# Interface substitutions in a nanobody directed at *Nocardia* ferredoxin

The target is ferredoxin from *Nocardia*.

Target sequence: MTDLTIQNAINHLLGCHRRCEHQITESLGRGGEHATARHVQTLRDCSELCRVAGDMLDRNSEWDSRVCELTARVCTDTAERCDRLGETACASVCRAAAEACHAFVSAAAV

Starting nanobody, numbered sequentially along the chain: EVQLVESGGGVVQPGRSLRLSCAASGFTFSDYYMHWVRQAPGKGLEWIGNIATLGMTGYNPSLKSLVTISRDDSTNTLYLQMNSLRAEDTAIYYCARPKGPRKKPSKISALAYWGKGTLVTVSS

Folding the sequences together gives this model.
Amino acid sequence: MTDLTIQNAINHLLGCHRRCEHQITESLGRGGEHATARHVQTLRDCSELCRVAGDMLDRNSEWDSRVCELTARVCTDTAERCDRLGETACASVCRAAAEACHAFVSAAAV
Amino acid sequence: EVQLVESGGGVVQPGRSLRLSCAASGFTFSDYYMHWVRQAPGKGLEWIGNIATLGMTGYNPSLKSLVTISRDDSTNTLYLQMNSLRAEDTAIYYCARPKGPRKKPSKISALAYWGKGTLVTVSS
Repeated sequence: MTDLTIQNAINHLLGCHRRCEHQITESLGRGGEHATARHVQTLRDCSELCRVAGDMLDRNSEWDSRVCELTARVCTDTAERCDRLGETACASVCRAAAEACHAFVSAAAV
Repeated sequence: EVQLVESGGGVVQPGRSLRLSCAASGFTFSDYYMHWVRQAPGKGLEWIGNIATLGMTGYNPSLKSLVTISRDDSTNTLYLQMNSLRAEDTAIYYCARPKGPRKKPSKISALAYWGKGTLVTVSS
């Protein structure tokens, strides 16, 4: 269970990283509200944190829990911003990554 | 020396709310997951929940709607808010800390430091 939770979080984080990178290109191409500096920076921050968090989980970093706490919050905020702009595929992926981070950080002790 | 001191227990009526505190000293509180565990009379230990170093919480599914864990790193204090108390919530409530910083333990048996507990009695 714990190993599956870790692998699930890594997979969702790397998927979210890639989705946010792709979304930046799509959003810049659409222009307008999609191409604002604020929104592009939001996507970039989320993308970078997801990649870092995934790598830290993969090497069992002593900091992996803290980075996942932060990343979950950033992914949640990014998902909300994407939803407001109709970027629903990106929002869904970010939300799944946030949930996977939460499961990793908060799993019950038995 | 690591110390954990629970307070706030006592006799309360069913349906009421109660907030327990745990004063921590002897370690860098903000670096550690903190846990609440309870033991009802004649029963084993029951994990209530934990709070991670940046505040993310996890709860025993059977208690999730009834409890809230918070922490105040500026006062080195862990809190347990309990709502809608029932007679079956009568127990000794303990705060506990894992052996090492930054990671959650996988088992209750890996909680290395415990307070002496505070008794909560839910009674008419």

All structures and binding effects are computed rather than measured, and may be mistaken.

## 1. Gly55→Arg and Gly58→Asn

With Gly55→Arg and Gly58→Asn, the binder is predicted to bind far less avidly than the starting design. In the original CDR2, the Gly55 backbone hydrogen-bonds to target Glu69, and Gly58 grazes target Ser106. The mutant cannot be placed reliably on the target. Either new side chain could crowd the interface or distort the loop, but their effects cannot be separated. The starting design remains the running best.

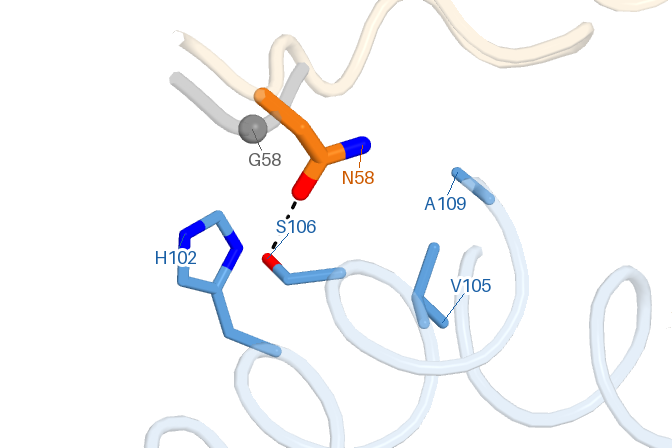
Gly58→Asn is shown with target His102, Val105, Ser106 and Ala109, with the old residue gray, the new side chain orange and the target residues blue. Dashes in these pictures mark polar contacts in a single prediction; some don't hold up in repeat predictions, and the text doesn't count them.

## 2. Thr53→Leu

In the Thr53→Leu mutant, predicted recognition of the target is better. This CDR2 position gives up a hydrogen bond to target Arg66, but still rests against that arginine and keeps its backbone bond to target Glu69. Leucine may better suit the aliphatic stem of the arginine. Contacts also shift elsewhere: binder Lys104 gains hydrogen bonds to the target backbone at Ala103 and Ala107, while binder Ser30 and Thr57 lose theirs to target Arg66 and Ser106, respectively. Leu53 is carried forward.

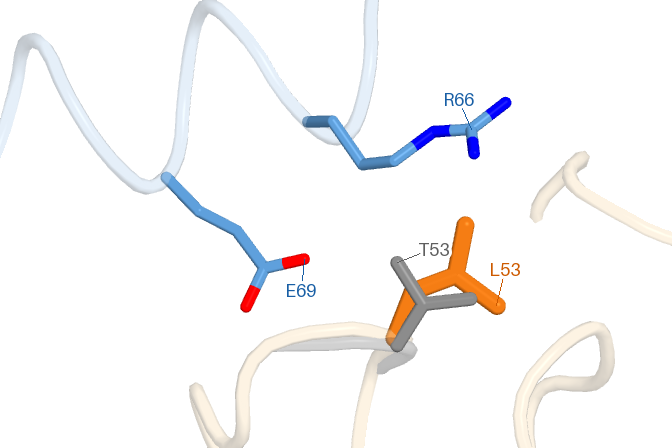
Thr53→Leu is shown beside target Arg66 and Glu69.

## 3. Gly58→Thr

One would expect the Gly58→Thr mutant to bind much more weakly than the running best. Where glycine only brushes target Ser106, threonine presses against it and forms a hydrogen bond. However, binder Thr57 loses its backbone bond to target His102, binder Arg102 leaves target Arg66, and binder Lys103 loses a hydrogen bond to target Asn60. The added side chain may shift the binder enough to outweigh the local gain. Gly58 stays.

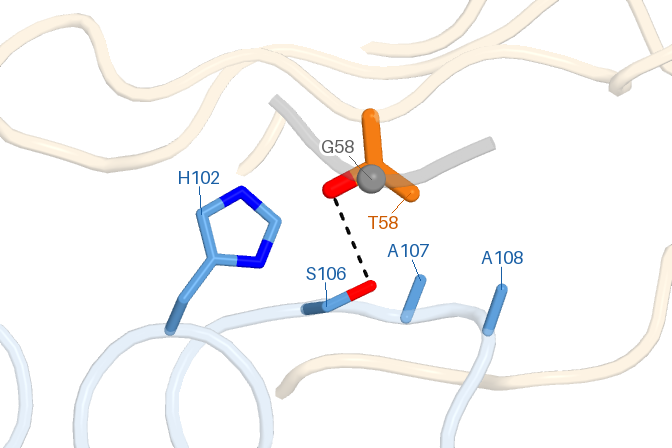
Gly58→Thr is shown with target His102, Ser106, Ala107 and Ala108.

## 4. Lys104→Pro

With Lys104→Pro, the binder is predicted to bind more avidly. The CDR3 lysine lies against target Met1 and Ser106 and hydrogen-bonds to the backbone of target Ala103 and Ala107. Proline exchanges these contacts for packing against target Phe104. Its nonpolar ring suits an aromatic neighbour and may also stiffen the loop, reducing the cost of ordering it. Pro104 joins the running best.

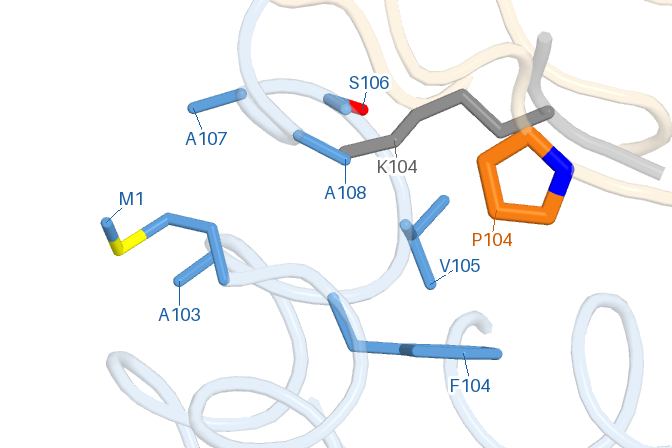
Lys104→Pro is shown with target Met1 and the stretch from Ala103 to Ala108.

## 5. Met56→Phe

In the Met56→Phe mutant, modelled recognition is much poorer. Methionine, in CDR2, nestles among target Glu69, His102 and Val105, with its backbone bonded to Glu69. Phenylalanine keeps these contacts and also reaches target Ala72 and Arg73. Meanwhile, binder Arg102 shifts its packing from target Arg66 to Glu62, and binder Lys103 loses its bond to the backbone of target Ser61. A rigid ring may fit here only by disturbing the wider interface. Met56 is retained.

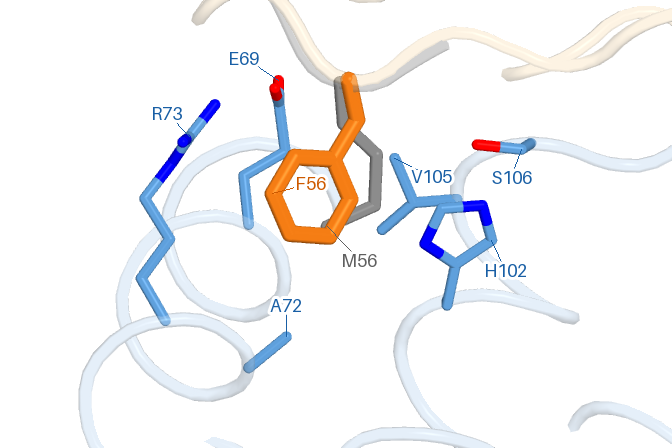
Met56→Phe is shown among target Glu69, Ala72, Arg73, His102 and Val105.

## 6. Tyr33→Phe

One would expect the Tyr33→Phe mutant to bind about as tightly as the running best. The CDR1 tyrosine hydrogen-bonds to target Ser65 and the backbone of target Val105, and its ring lies against both residues. Phenylalanine keeps only the packing, while new contacts join binder Trp47 to target Ala107 and the binder Arg102 backbone to target Ser65. The hydroxyl therefore seems dispensable, or its loss is compensated. The running best keeps Tyr33.

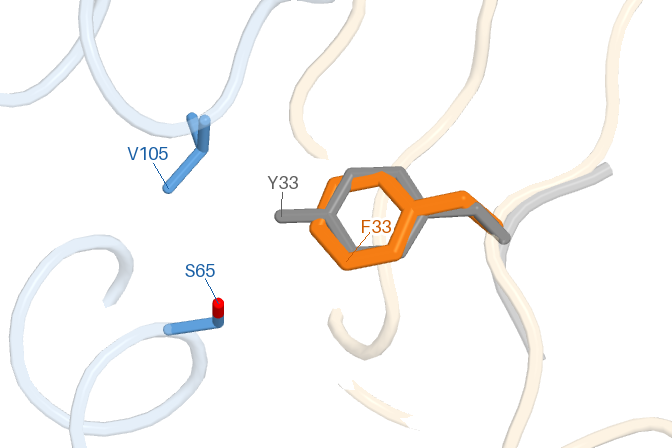
Tyr33→Phe is shown beside target Ser65 and Val105.

## 7. Asp31→Ile

With Asp31→Ile, the binder is expected to bind far less avidly. The CDR1 aspartate forms a salt bridge with target Arg66, which an uncharged isoleucine cannot reproduce. No dependable binding arrangement emerges for the mutant, suggesting that the charge pair helps to locate the binder. The substitution is dropped.

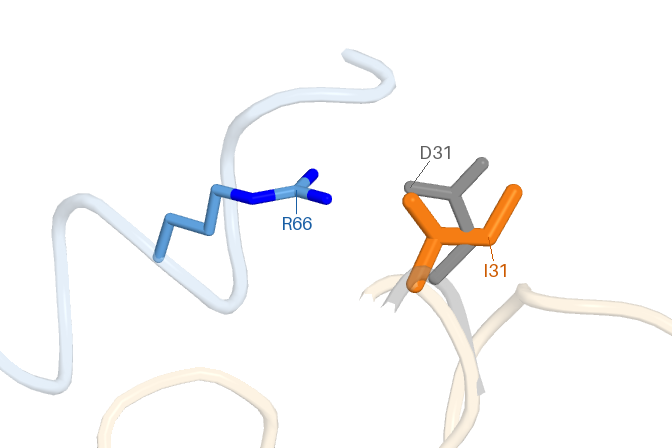
The Asp31→Ile mutant is laid onto the earlier design's pose, beside target Arg66.

## 8. Gly58→Leu

In the Gly58→Leu mutant, predicted recognition is much poorer. Glycine makes only glancing contact with target His102 and Ser106, whereas leucine leans on target Ser106 and Ala108. Binder Pro104 and Leu111 gain packing too, but binder Tyr33 no longer rests on target Ser65, nor binder Arg102 on target Arg66. As with threonine, added contact accompanies a worse outcome, suggesting that this position needs the small size or backbone freedom of glycine. Gly58 is kept.

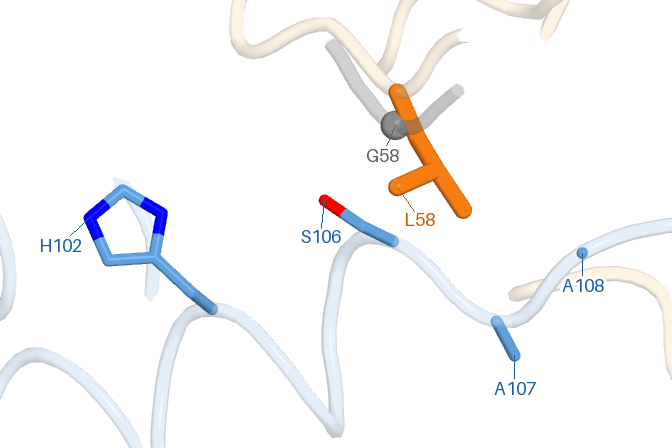
Gly58→Leu is shown with target His102, Ser106, Ala107 and Ala108.

## 9. Leu54→His

One would expect the Leu54→His mutant to bind much more weakly than the running best. The CDR2 leucine lies across target Arg66 and Glu69, while its backbone hydrogen-bonds to target Glu69 and Arg73. The mutant's placement is too uncertain to assign contacts. A flat, polar imidazole may cover this helical surface poorly and unsettle the backbone bonds. Leu54 stays.

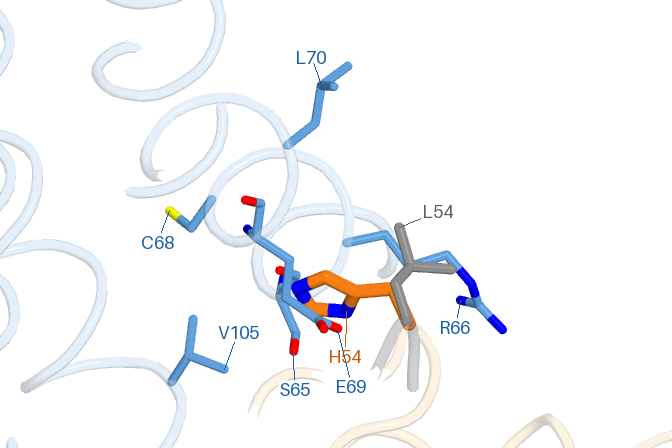
The Leu54→His mutant is laid onto the earlier design's pose, near target Ser65, Arg66, Glu69 and Leu70.

## 10. Leu53→Gln and Ser106→Ala

With Leu53→Gln and Ser106→Ala, the binder is predicted to bind less avidly. Glutamine preserves leucine's packing against target Arg66 and its backbone bond to target Glu69. In CDR3, alanine, like the serine it replaces, merely skims the target's C-terminal tail. These nearly unchanged contacts do not explain the decline, and neither substitution can be singled out. Both are discarded.

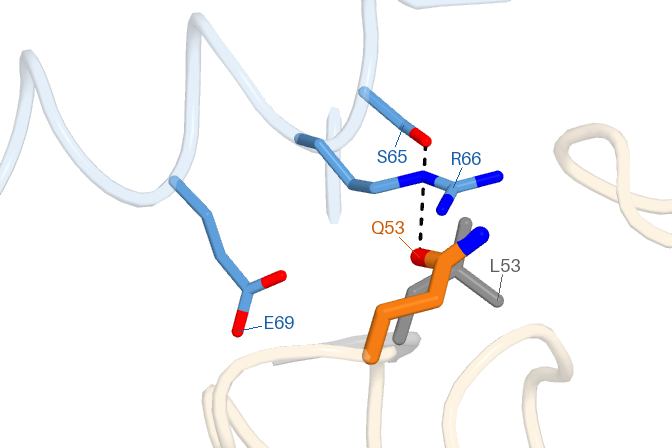
Leu53→Gln is shown with target Ser65, Arg66 and Glu69.

## 11. Asp31→Glu and Pro105→Val

In the mutant combining Asp31→Glu and Pro105→Val, computed recognition is better. Glutamate maintains the salt bridge to target Arg66. In CDR3, proline has no persistent target contact, while valine lightly touches target Ala107, Ala108 and Ala109. Binder Asn50 gains a hydrogen bond to the backbone of target Ala107, binder Ser106 pairs its backbone with that of target Val110, and binder Ile108 settles against target Ala109. A longer acid, a less constrained loop or both could be responsible. The substitutions are carried forward together.

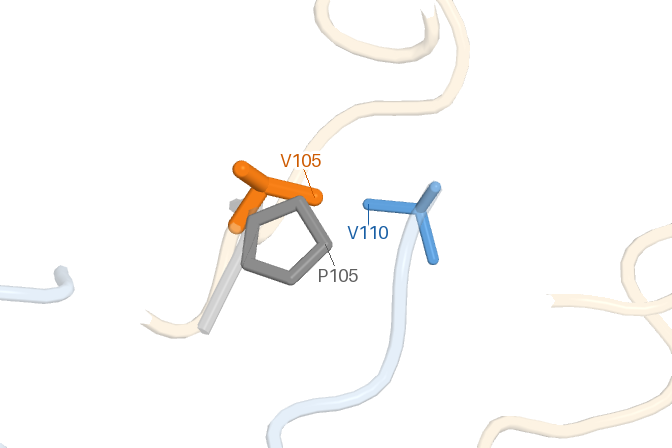
Pro105→Val is shown with target Val110.

## 12. Ala52→Gly

One would expect the Ala52→Gly mutant to bind far more weakly than the running best. The CDR2 alanine sits against target Glu69, which glycine scarcely reaches. Despite some new CDR3 contacts, binder Tyr33 loses its hydrogen bonds to target Ser65 and Val105, and binder Asn50 loses its bond to target Ala107. The methyl group probably fills a small space and steadies the loop. Ala52 is retained.

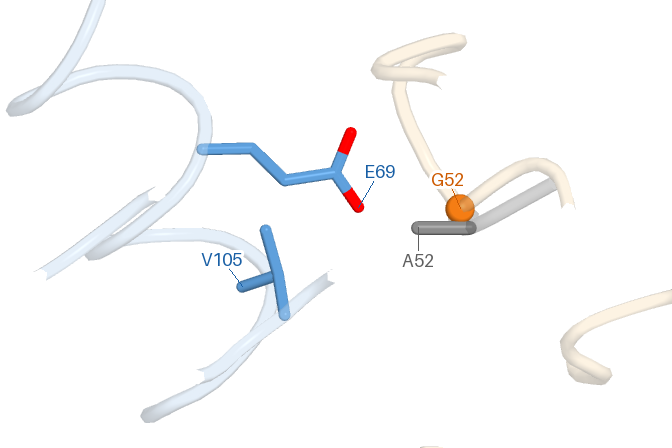
Ala52→Gly is shown beside target Glu69 and Val105.

## 13. Leu54→Ile and Ser106→Leu

With Leu54→Ile and Ser106→Leu, the binder is expected to bind less avidly. Isoleucine keeps the backbone bonds to target Glu69 and Arg73 and still lies against Glu69, but both it and binder Arg102 lose their packing with target Arg66. Binder Leu106 preserves the backbone bond to target Val110 and adds contact with target Met1. Reduced coverage of Arg66 is a plausible cause, although the substitutions are not tested separately. Neither is kept.

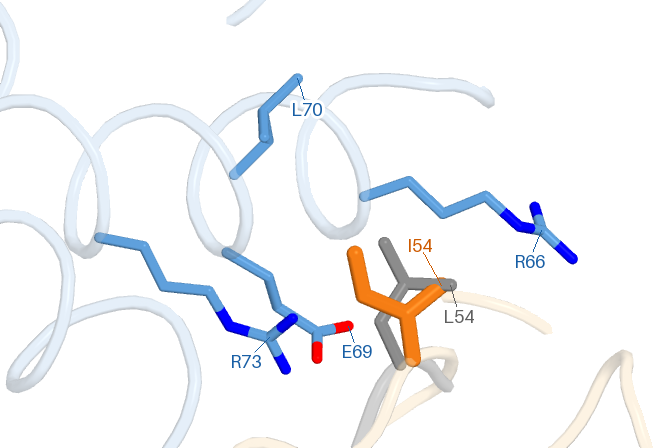
Leu54→Ile is shown with target Arg66, Glu69, Leu70 and Arg73.

## 14. Tyr33→Asp

In the Tyr33→Asp mutant, predicted recognition is far poorer, and the complex cannot be modelled with confidence. Aspartate replaces the ring lying against target Ser65 and Val105 with a short, charged group that is costly to bury. Since phenylalanine is tolerated, the nonpolar ring appears to matter more than the hydrogen bonds. Tyr33 stays.

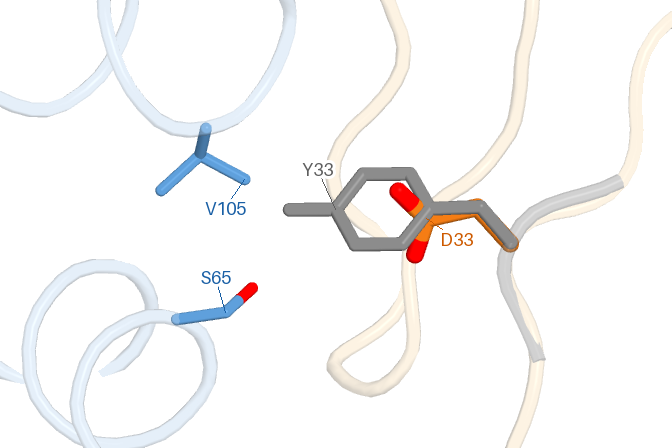
The Tyr33→Asp mutant is laid onto the earlier design's pose, beside target Ser65 and Val105.

## 15. Met56→Lys

One would expect the Met56→Lys mutant to bind much more weakly than the running best. It finds no reliable position on the target. Lysine is flexible like methionine, but would bring a charge into the space between target Glu69, His102 and Val105, where the glutamate may not repay the cost of removing water. Together with the phenylalanine result, this suggests a need for both flexibility and nonpolar character. Met56 is kept.

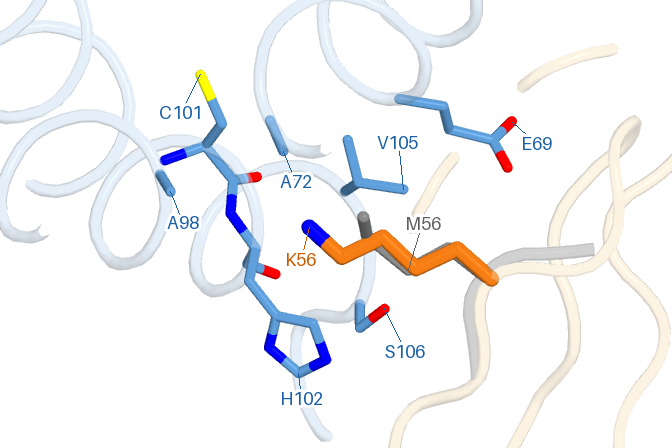
The Met56→Lys mutant is laid onto the earlier design's pose, among target Glu69, Ala72, His102 and Val105.

## 16. Ile108→Leu

With Ile108→Leu, the binder is predicted to bind much as before. Either CDR3 residue rests against target Ala109 and pairs its backbone with that of target Val110. Leucine adds packing against Val110 without evident benefit, so the exact branching seems unimportant here. The running best keeps Ile108.

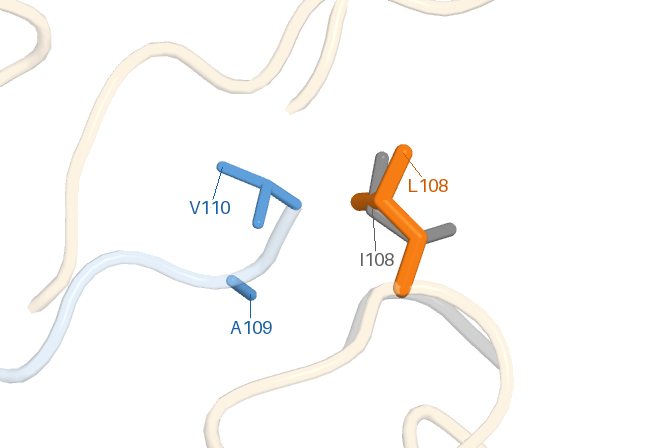
Ile108→Leu is shown beside target Ala109 and Val110.

## 17. Ser106→Arg

In the Ser106→Arg mutant, predicted recognition is essentially unchanged. Arginine keeps serine's backbone bond to target Val110, and adds a salt bridge to target Asp3 and contact with target Ala107. The cost of desolvating and ordering a long side chain may cancel these gains. The binder retains Ser106.

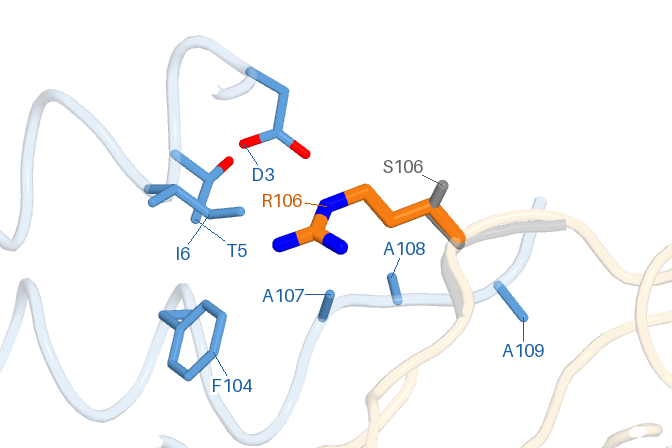
Ser106→Arg is shown with target Asp3, Thr5, Ile6, Phe104 and Ala107.

## The resulting design and the target's preferences

The best design overall carries Asp31→Glu, Thr53→Leu, Lys104→Pro and Pro105→Val. It is predicted to bind far better than the starting nanobody, and its interface is modelled with confidence.

Final sequence: EVQLVESGGGVVQPGRSLRLSCAASGFTFSEYYMHWVRQAPGKGLEWIGNIALLGMTGYNPSLKSLVTISRDDSTNTLYLQMNSLRAEDTAIYYCARPKGPRKPVSKISALAYWGKGTLVTVSS

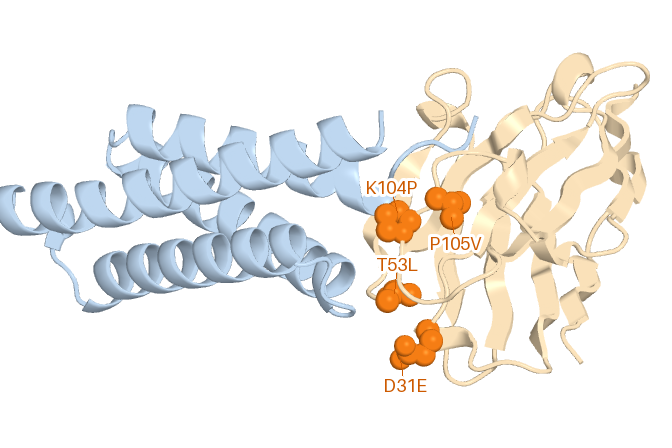
The whole final complex is shown with the target pale blue, the binder pale orange and the side chains that differ from the start as orange spheres.

The predictions favor a binder that closely covers the target helix bearing Ser65, Arg66, Glu69 and Arg73. Target Arg66 is best met by an acid at binder position 31 and leucines at 53 and 54, while the binder backbone from 53 to 56 hydrogen-bonds to target Glu69. Around this core, the binder does best with an aromatic ring at 33, alanine at 52, flexible and nonpolar methionine at 56, and glycine at 58.

In CDR3, the favored design sets Pro104 against target Phe104. Binder Arg102 and Lys103 form salt bridges with target Glu62 and Asp64, although neither is tested by substitution. Binder positions 106 and 108 hold target Val110 through their backbones and allow some side-chain variation.

The predictions argue against removing the binder's acid at 31, replacing the ring at 33 with a charge, shrinking 52, placing histidine at 54, introducing a ring or charge at 56, or adding a side chain at 58. At these last two positions, even a substitution that makes more local contact can leave the design much worse.